Engineer: The target is a bacterial quercetin dioxygenase-like cupin family protein.

Target sequence: MIIHPAGSRPSGTGPAEYFTGTVRMDPLITAPAPARLRGVTVTFEAGARTAWHTHPLGQTLIVTSGTGLVQREGGVVETVRPGDTVFFEPDERHWHGASATVAMTHIALQEELDGSAVTWLEHVTDAEYSA

Starting binder: QPMEDLNPKERRRRELTDEAADMMRMLRGSNGLRIFRKRQARAGNPNAATLTKADFLRDTYREAEELVDEFLASQ

Analyst: Every structure and binding effect here is computed rather than measured.

Engineer: In what direction, if any, would the binder mutations R28Q and R34A move binding?

Analyst: Sharply downward, by prediction. Binder R28 rests against target Y18, and binder R34 grazes target W120. With both replaced, the binder has no reliable placement, and this trial cannot separate their effects.

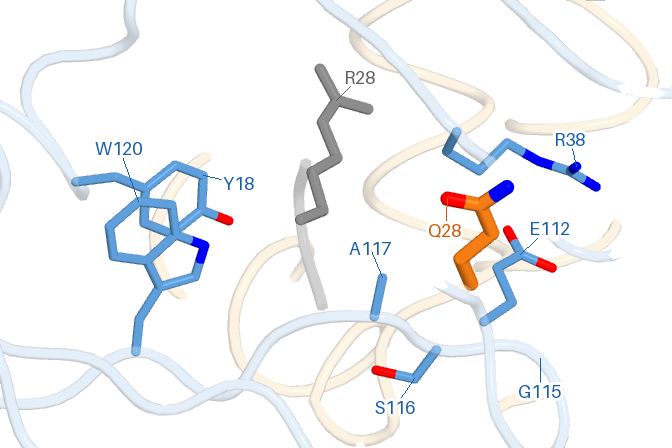
R28Q is overlaid on the earlier pose, with the old side chain gray, the new one orange and target residues, including Y18 and W120, blue. Here and below, any dashes link polar atoms that lie close in one sampled model; the description keeps to bonds found in a majority of the models.

Engineer: What is the expected outcome of R34E relative to the starting design?

Analyst: Likely severely impaired, with no dependable pose. The arginine's glancing contact with target W120 doesn't explain so large a loss, though the charge reversal may matter.

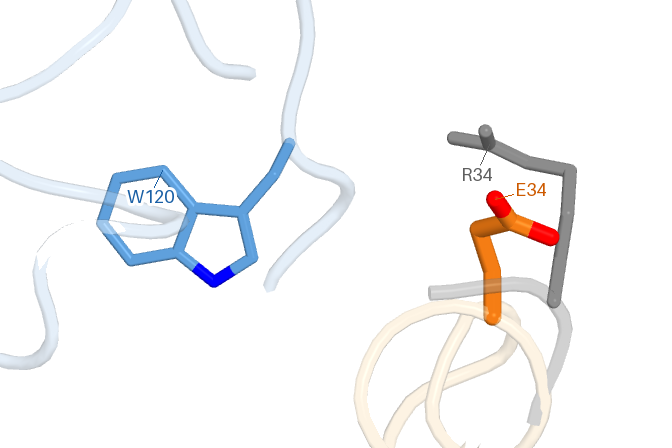
R34E is overlaid on the earlier pose beside target W120.

Engineer: Predict how L27I with N31L shifts affinity.

Analyst: Predicted affinity drops steeply, and the pose becomes uncertain. Binder L27 touches target M25, and both original residues hydrogen-bond to target W120. Leucine lacks asparagine's bonding amide, a possible cause, but isoleucine could contribute too.

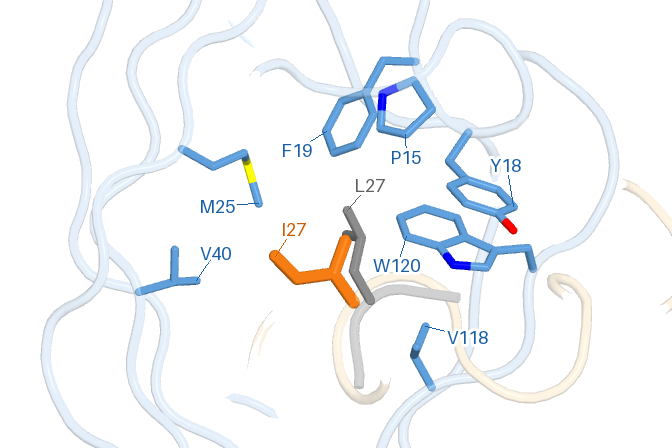
L27I is overlaid on the earlier pose near target Y18, M25 and W120.

Engineer: Which way would M23F and L27F move binding?

Analyst: Upward in the prediction, making this the working design. In the binder's first helix, position 23 trades target P27 for M25 and V40, while position 27 keeps target M25 and W120 and adds V40 and Q110. The rings may together cover this largely hydrophobic strand surface better.

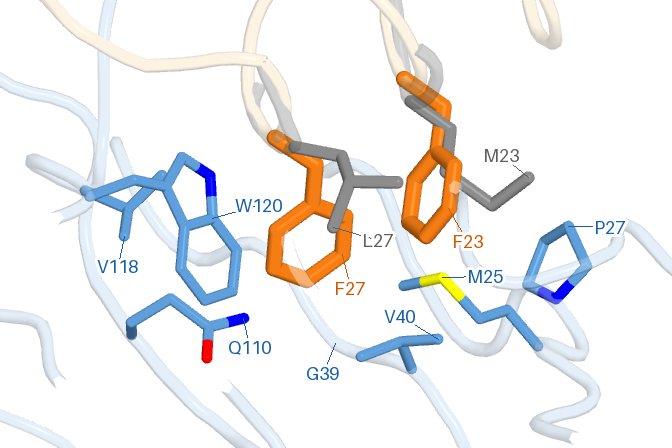
M23F and L27F are shown with target M25, P27, V40 and Q110.

Engineer: How should G29L compare with the working design?

Analyst: Binding is expected to weaken. This loop glycine skims target S116, V118 and W120. Leucine leans on target G115, while binder R28 and S30 lose backbone hydrogen bonds to target Y18 and S116, respectively. The loop may need glycine's small size or flexibility.

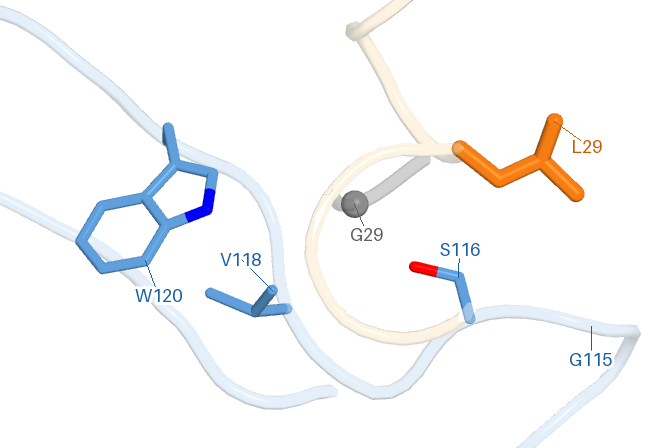
G29L is shown with target G115, S116, V118 and W120.

Engineer: Where does L67M shift affinity?

Analyst: Predicted affinity is about unchanged, so leucine stays. Either side chain packs from the third helix against target P10, consistent with their similar size and hydrophobicity.

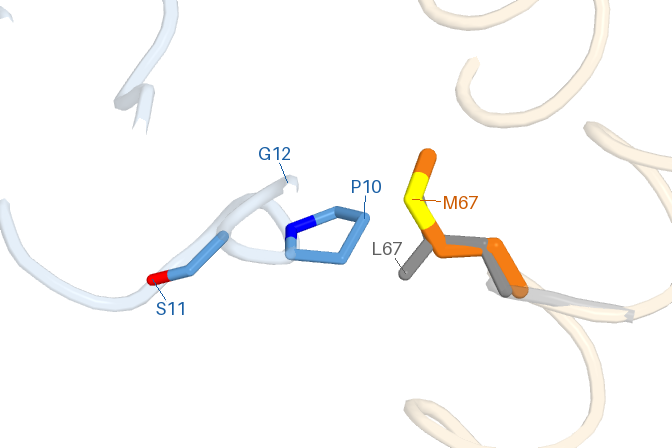
L67M is shown with target P10, S11 and G12.

Engineer: In what direction would F27T move binding?

Analyst: Far downward, as modelled, leaving no trustworthy pose. The phenylalanine sits against target M25, V40 and Q110, and threonine's polar hydroxyl probably suits that mostly greasy patch poorly.

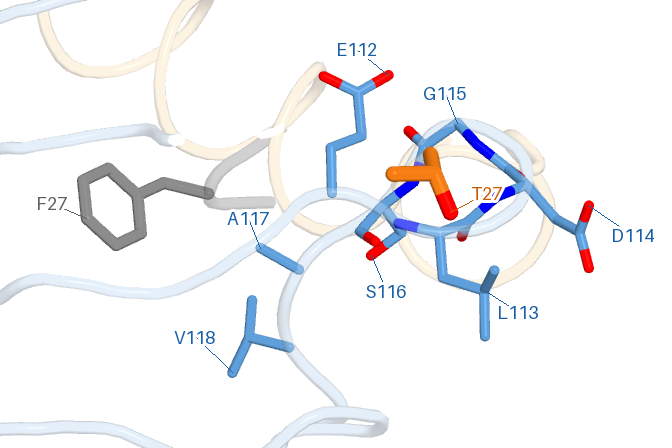
F27T is overlaid on the earlier pose with target residues E112 through V118.

Engineer: What outcome is expected for I35G?

Analyst: Likely comparable, so isoleucine remains. It reaches target E17 and Y18 from the second helix, whereas glycine makes no lasting contact. That packing appears dispensable here.

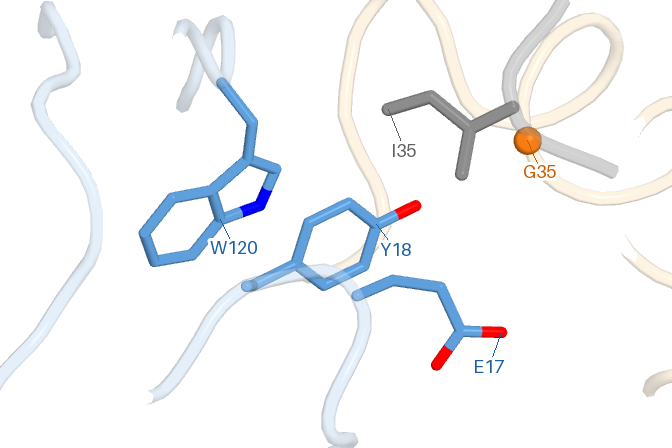
I35G is shown with target E17, Y18 and W120.

Engineer: Predict the affinity shift for R25L with D59A.

Analyst: Essentially none is predicted, and neither is kept. Leucine gives up binder R25's salt bridge to target E112 and hydrogen bond to the G115 backbone. Binder D22 also ceases to sit near the like-charged target E112, which may compensate. Position 59 has no stable target contact either way.

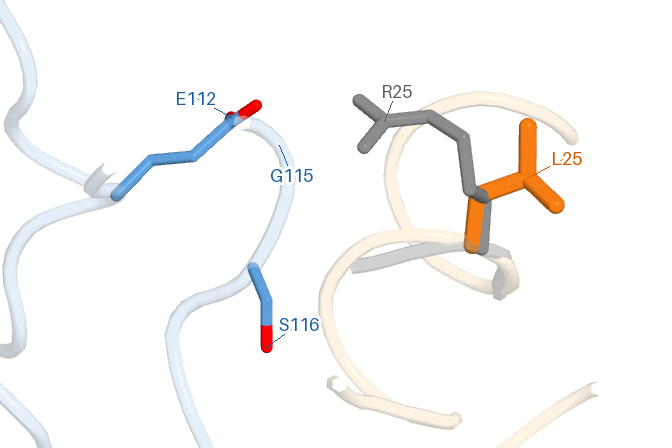
R25L is shown with target E112, G115 and S116.

Engineer: Which way would R12G and F71V move binding?

Analyst: Strongly downward, by prediction. Glycine loses the arginine's hydrogen bond to the target S8 backbone. Valine reaches only target P10, where phenylalanine spans S8, R9 and P10, and binder L16 leaves target R9. Holding this target loop seems important, though neither mutation is tested alone.

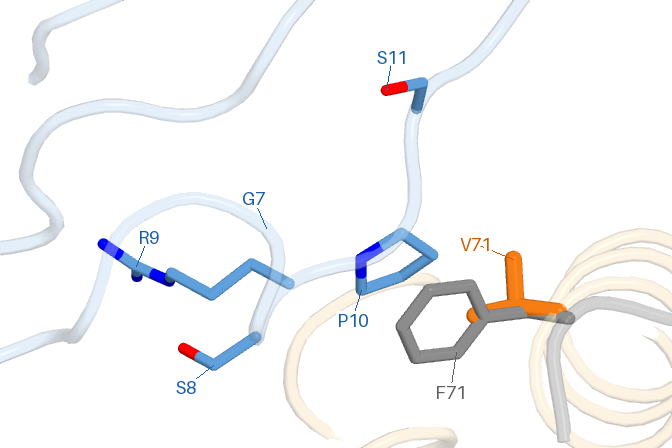
F71V is shown with target S8, R9 and P10.

Engineer: How should S30E with Q75Y fare against the working design?

Analyst: Weaker binding is expected. Glutamate retains backbone hydrogen bonds to target S116 and V118 but loses serine's bond to T119. The terminal tyrosine bonds to the backbone of target G7, which glutamine only brushes. That gain may be too little to offset losing the serine hydroxyl.

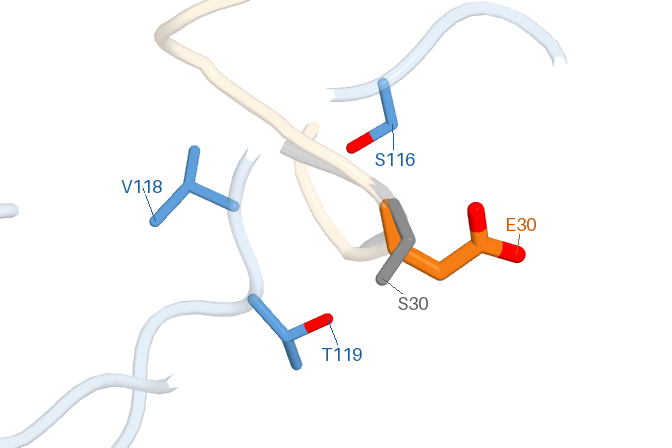
S30E is shown with target S116, V118 and T119.

Engineer: Where do R28G and F56Y shift affinity?

Analyst: Upward; predicted affinity rises, and both join the working design. Glycine surrenders the arginine's packing and backbone hydrogen bond with target Y18, but binder F27 gains target P15, and binder D22 forms a salt bridge with target R38. Removing bulk may let the helix resettle. Neither residue at 56 steadily contacts the target, though an indirect contribution is possible.

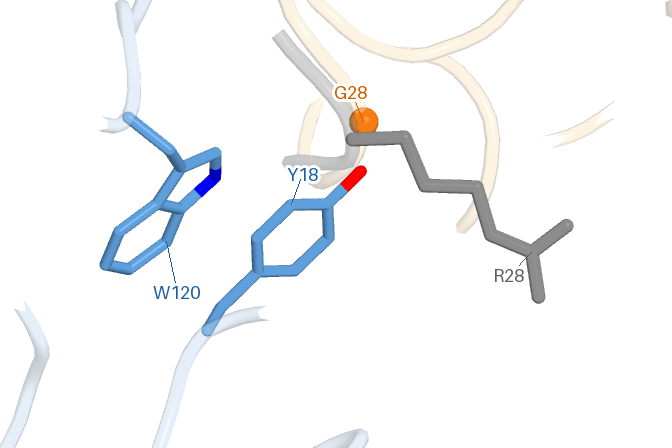
R28G is shown with target Y18 and W120.

Engineer: In what direction would I35L and L67Y move binding?

Analyst: Steeply downward in the prediction. Binder L35 keeps target Y18 but loses E17, binder Y67 hardly engages target P10, and binder N31 stops packing against target W120. Since position 35 tolerates glycine in an earlier trial, tyrosine is the likelier culprit, although leucine could disturb its neighbours.

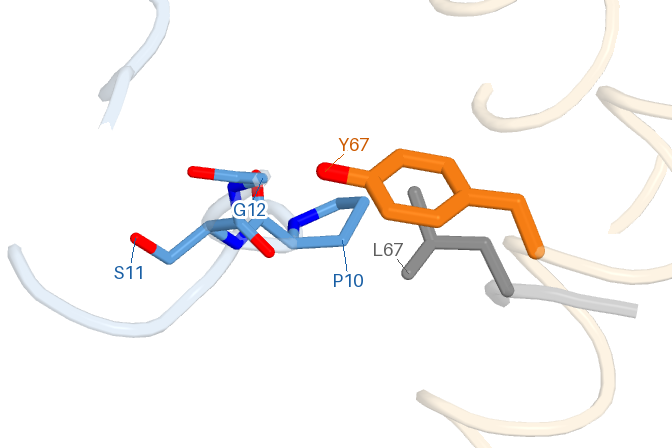
L67Y is shown with target P10, S11 and G12.

Engineer: What is the expected outcome of E19R with N31A?

Analyst: Likely greatly impaired. Arginine hydrogen-bonds to target H4 but replaces a salt bridge to target R9 with neighbouring positive charges. Alanine loses asparagine's packing against target Y18 and W120 and its hydrogen bond to the W120 backbone. Binder D22's bridge to target R38 also goes. Either mutation could be responsible.

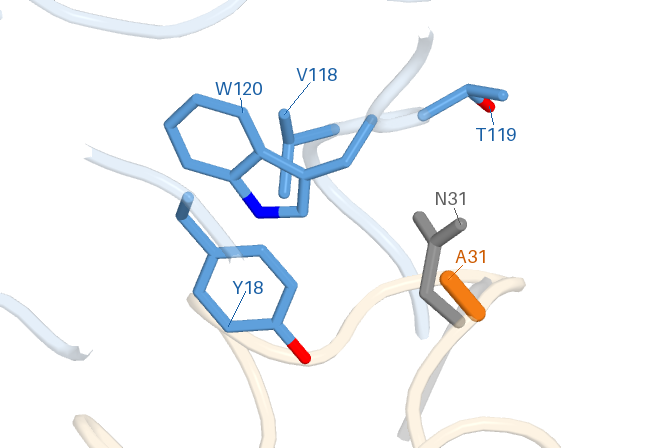
N31A is shown with target Y18 and W120.

Engineer: Predict how F27V shifts affinity.

Analyst: Computed affinity rises, so valine enters the working design. By now the phenylalanine touches target P15, Y18, F19, M25 and W120. Valine keeps P15, Y18, M25 and the backbone hydrogen bond to W120, while binder F23 gains target P27. A compact hydrophobe may let its neighbour settle. Threonine is similarly shaped, suggesting polarity is its problem, although that trial precedes R28G and F56Y.

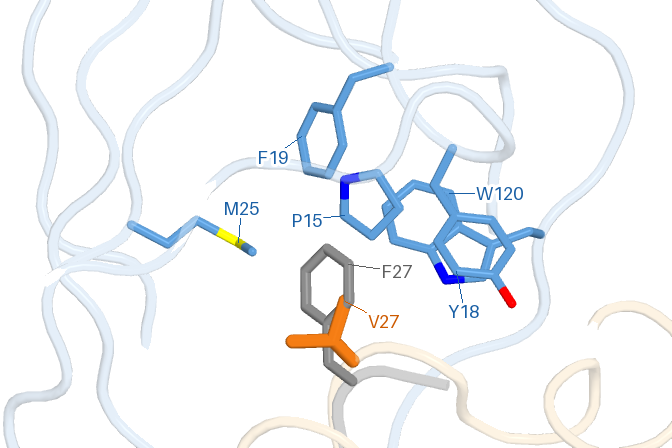
F27V is shown with target P15, Y18, F19, M25 and W120.

Engineer: Which way would R25L and M26F move binding?

Analyst: Neither way; predicted binding stays about level, so neither is kept. Leucine again drops the bonds to target E112 and G115. Phenylalanine preserves methionine's contacts with target R38 and A117 and adds V40 and Q110, apparently to little benefit.

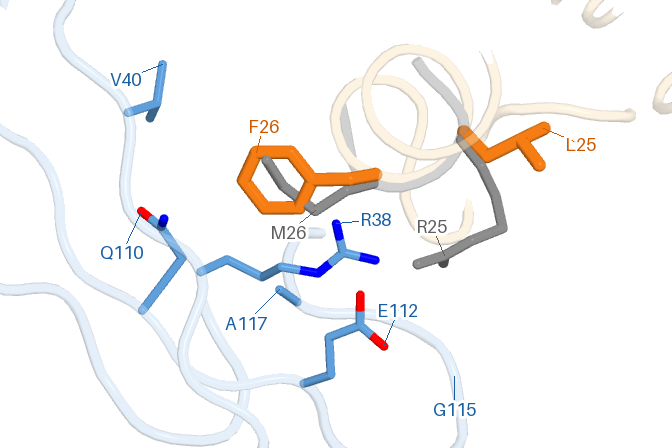
R25L and M26F are shown with target R38, V40, Q110, E112 and A117.

Engineer: Which design ranks best overall?

Analyst: The one carrying M23F, L27V, R28G and F56Y, which is predicted to bind far better than the start.

Its sequence: QPMEDLNPKERRRRELTDEAADFMRMVGGSNGLRIFRKRQARAGNPNAATLTKADYLRDTYREAEELVDEFLASQ

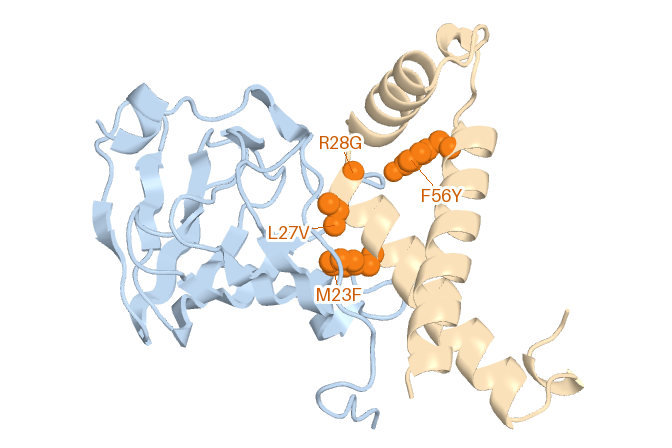
The whole complex shows the target in pale blue and the binder in pale orange, with side chains that differ from the start as orange spheres.

Engineer: What does this target want from a binder?

Analyst: The predictions favor a hydrophobic centre, with binder F23 over target M25, P27 and V40, and a compact binder V27 against target P15, Y18 and M25. Next come glycines at 28, tested only alongside Y56, and 29, then small polar side chains, S30 and N31, that hydrogen-bond along target S116 to W120. At the target's S8 to P10 loop, they favor keeping binder R12's hydrogen bond, the F71 ring, and leucine or methionine at 67.

The binder's side chains at 25 and 35 look less essential. The predictions argue against threonine at 27, bulk at 29 and negative charge at 34 and, from paired mutations only, against replacing S30 or N31, putting tyrosine at 67, or facing target R9 with a positive charge.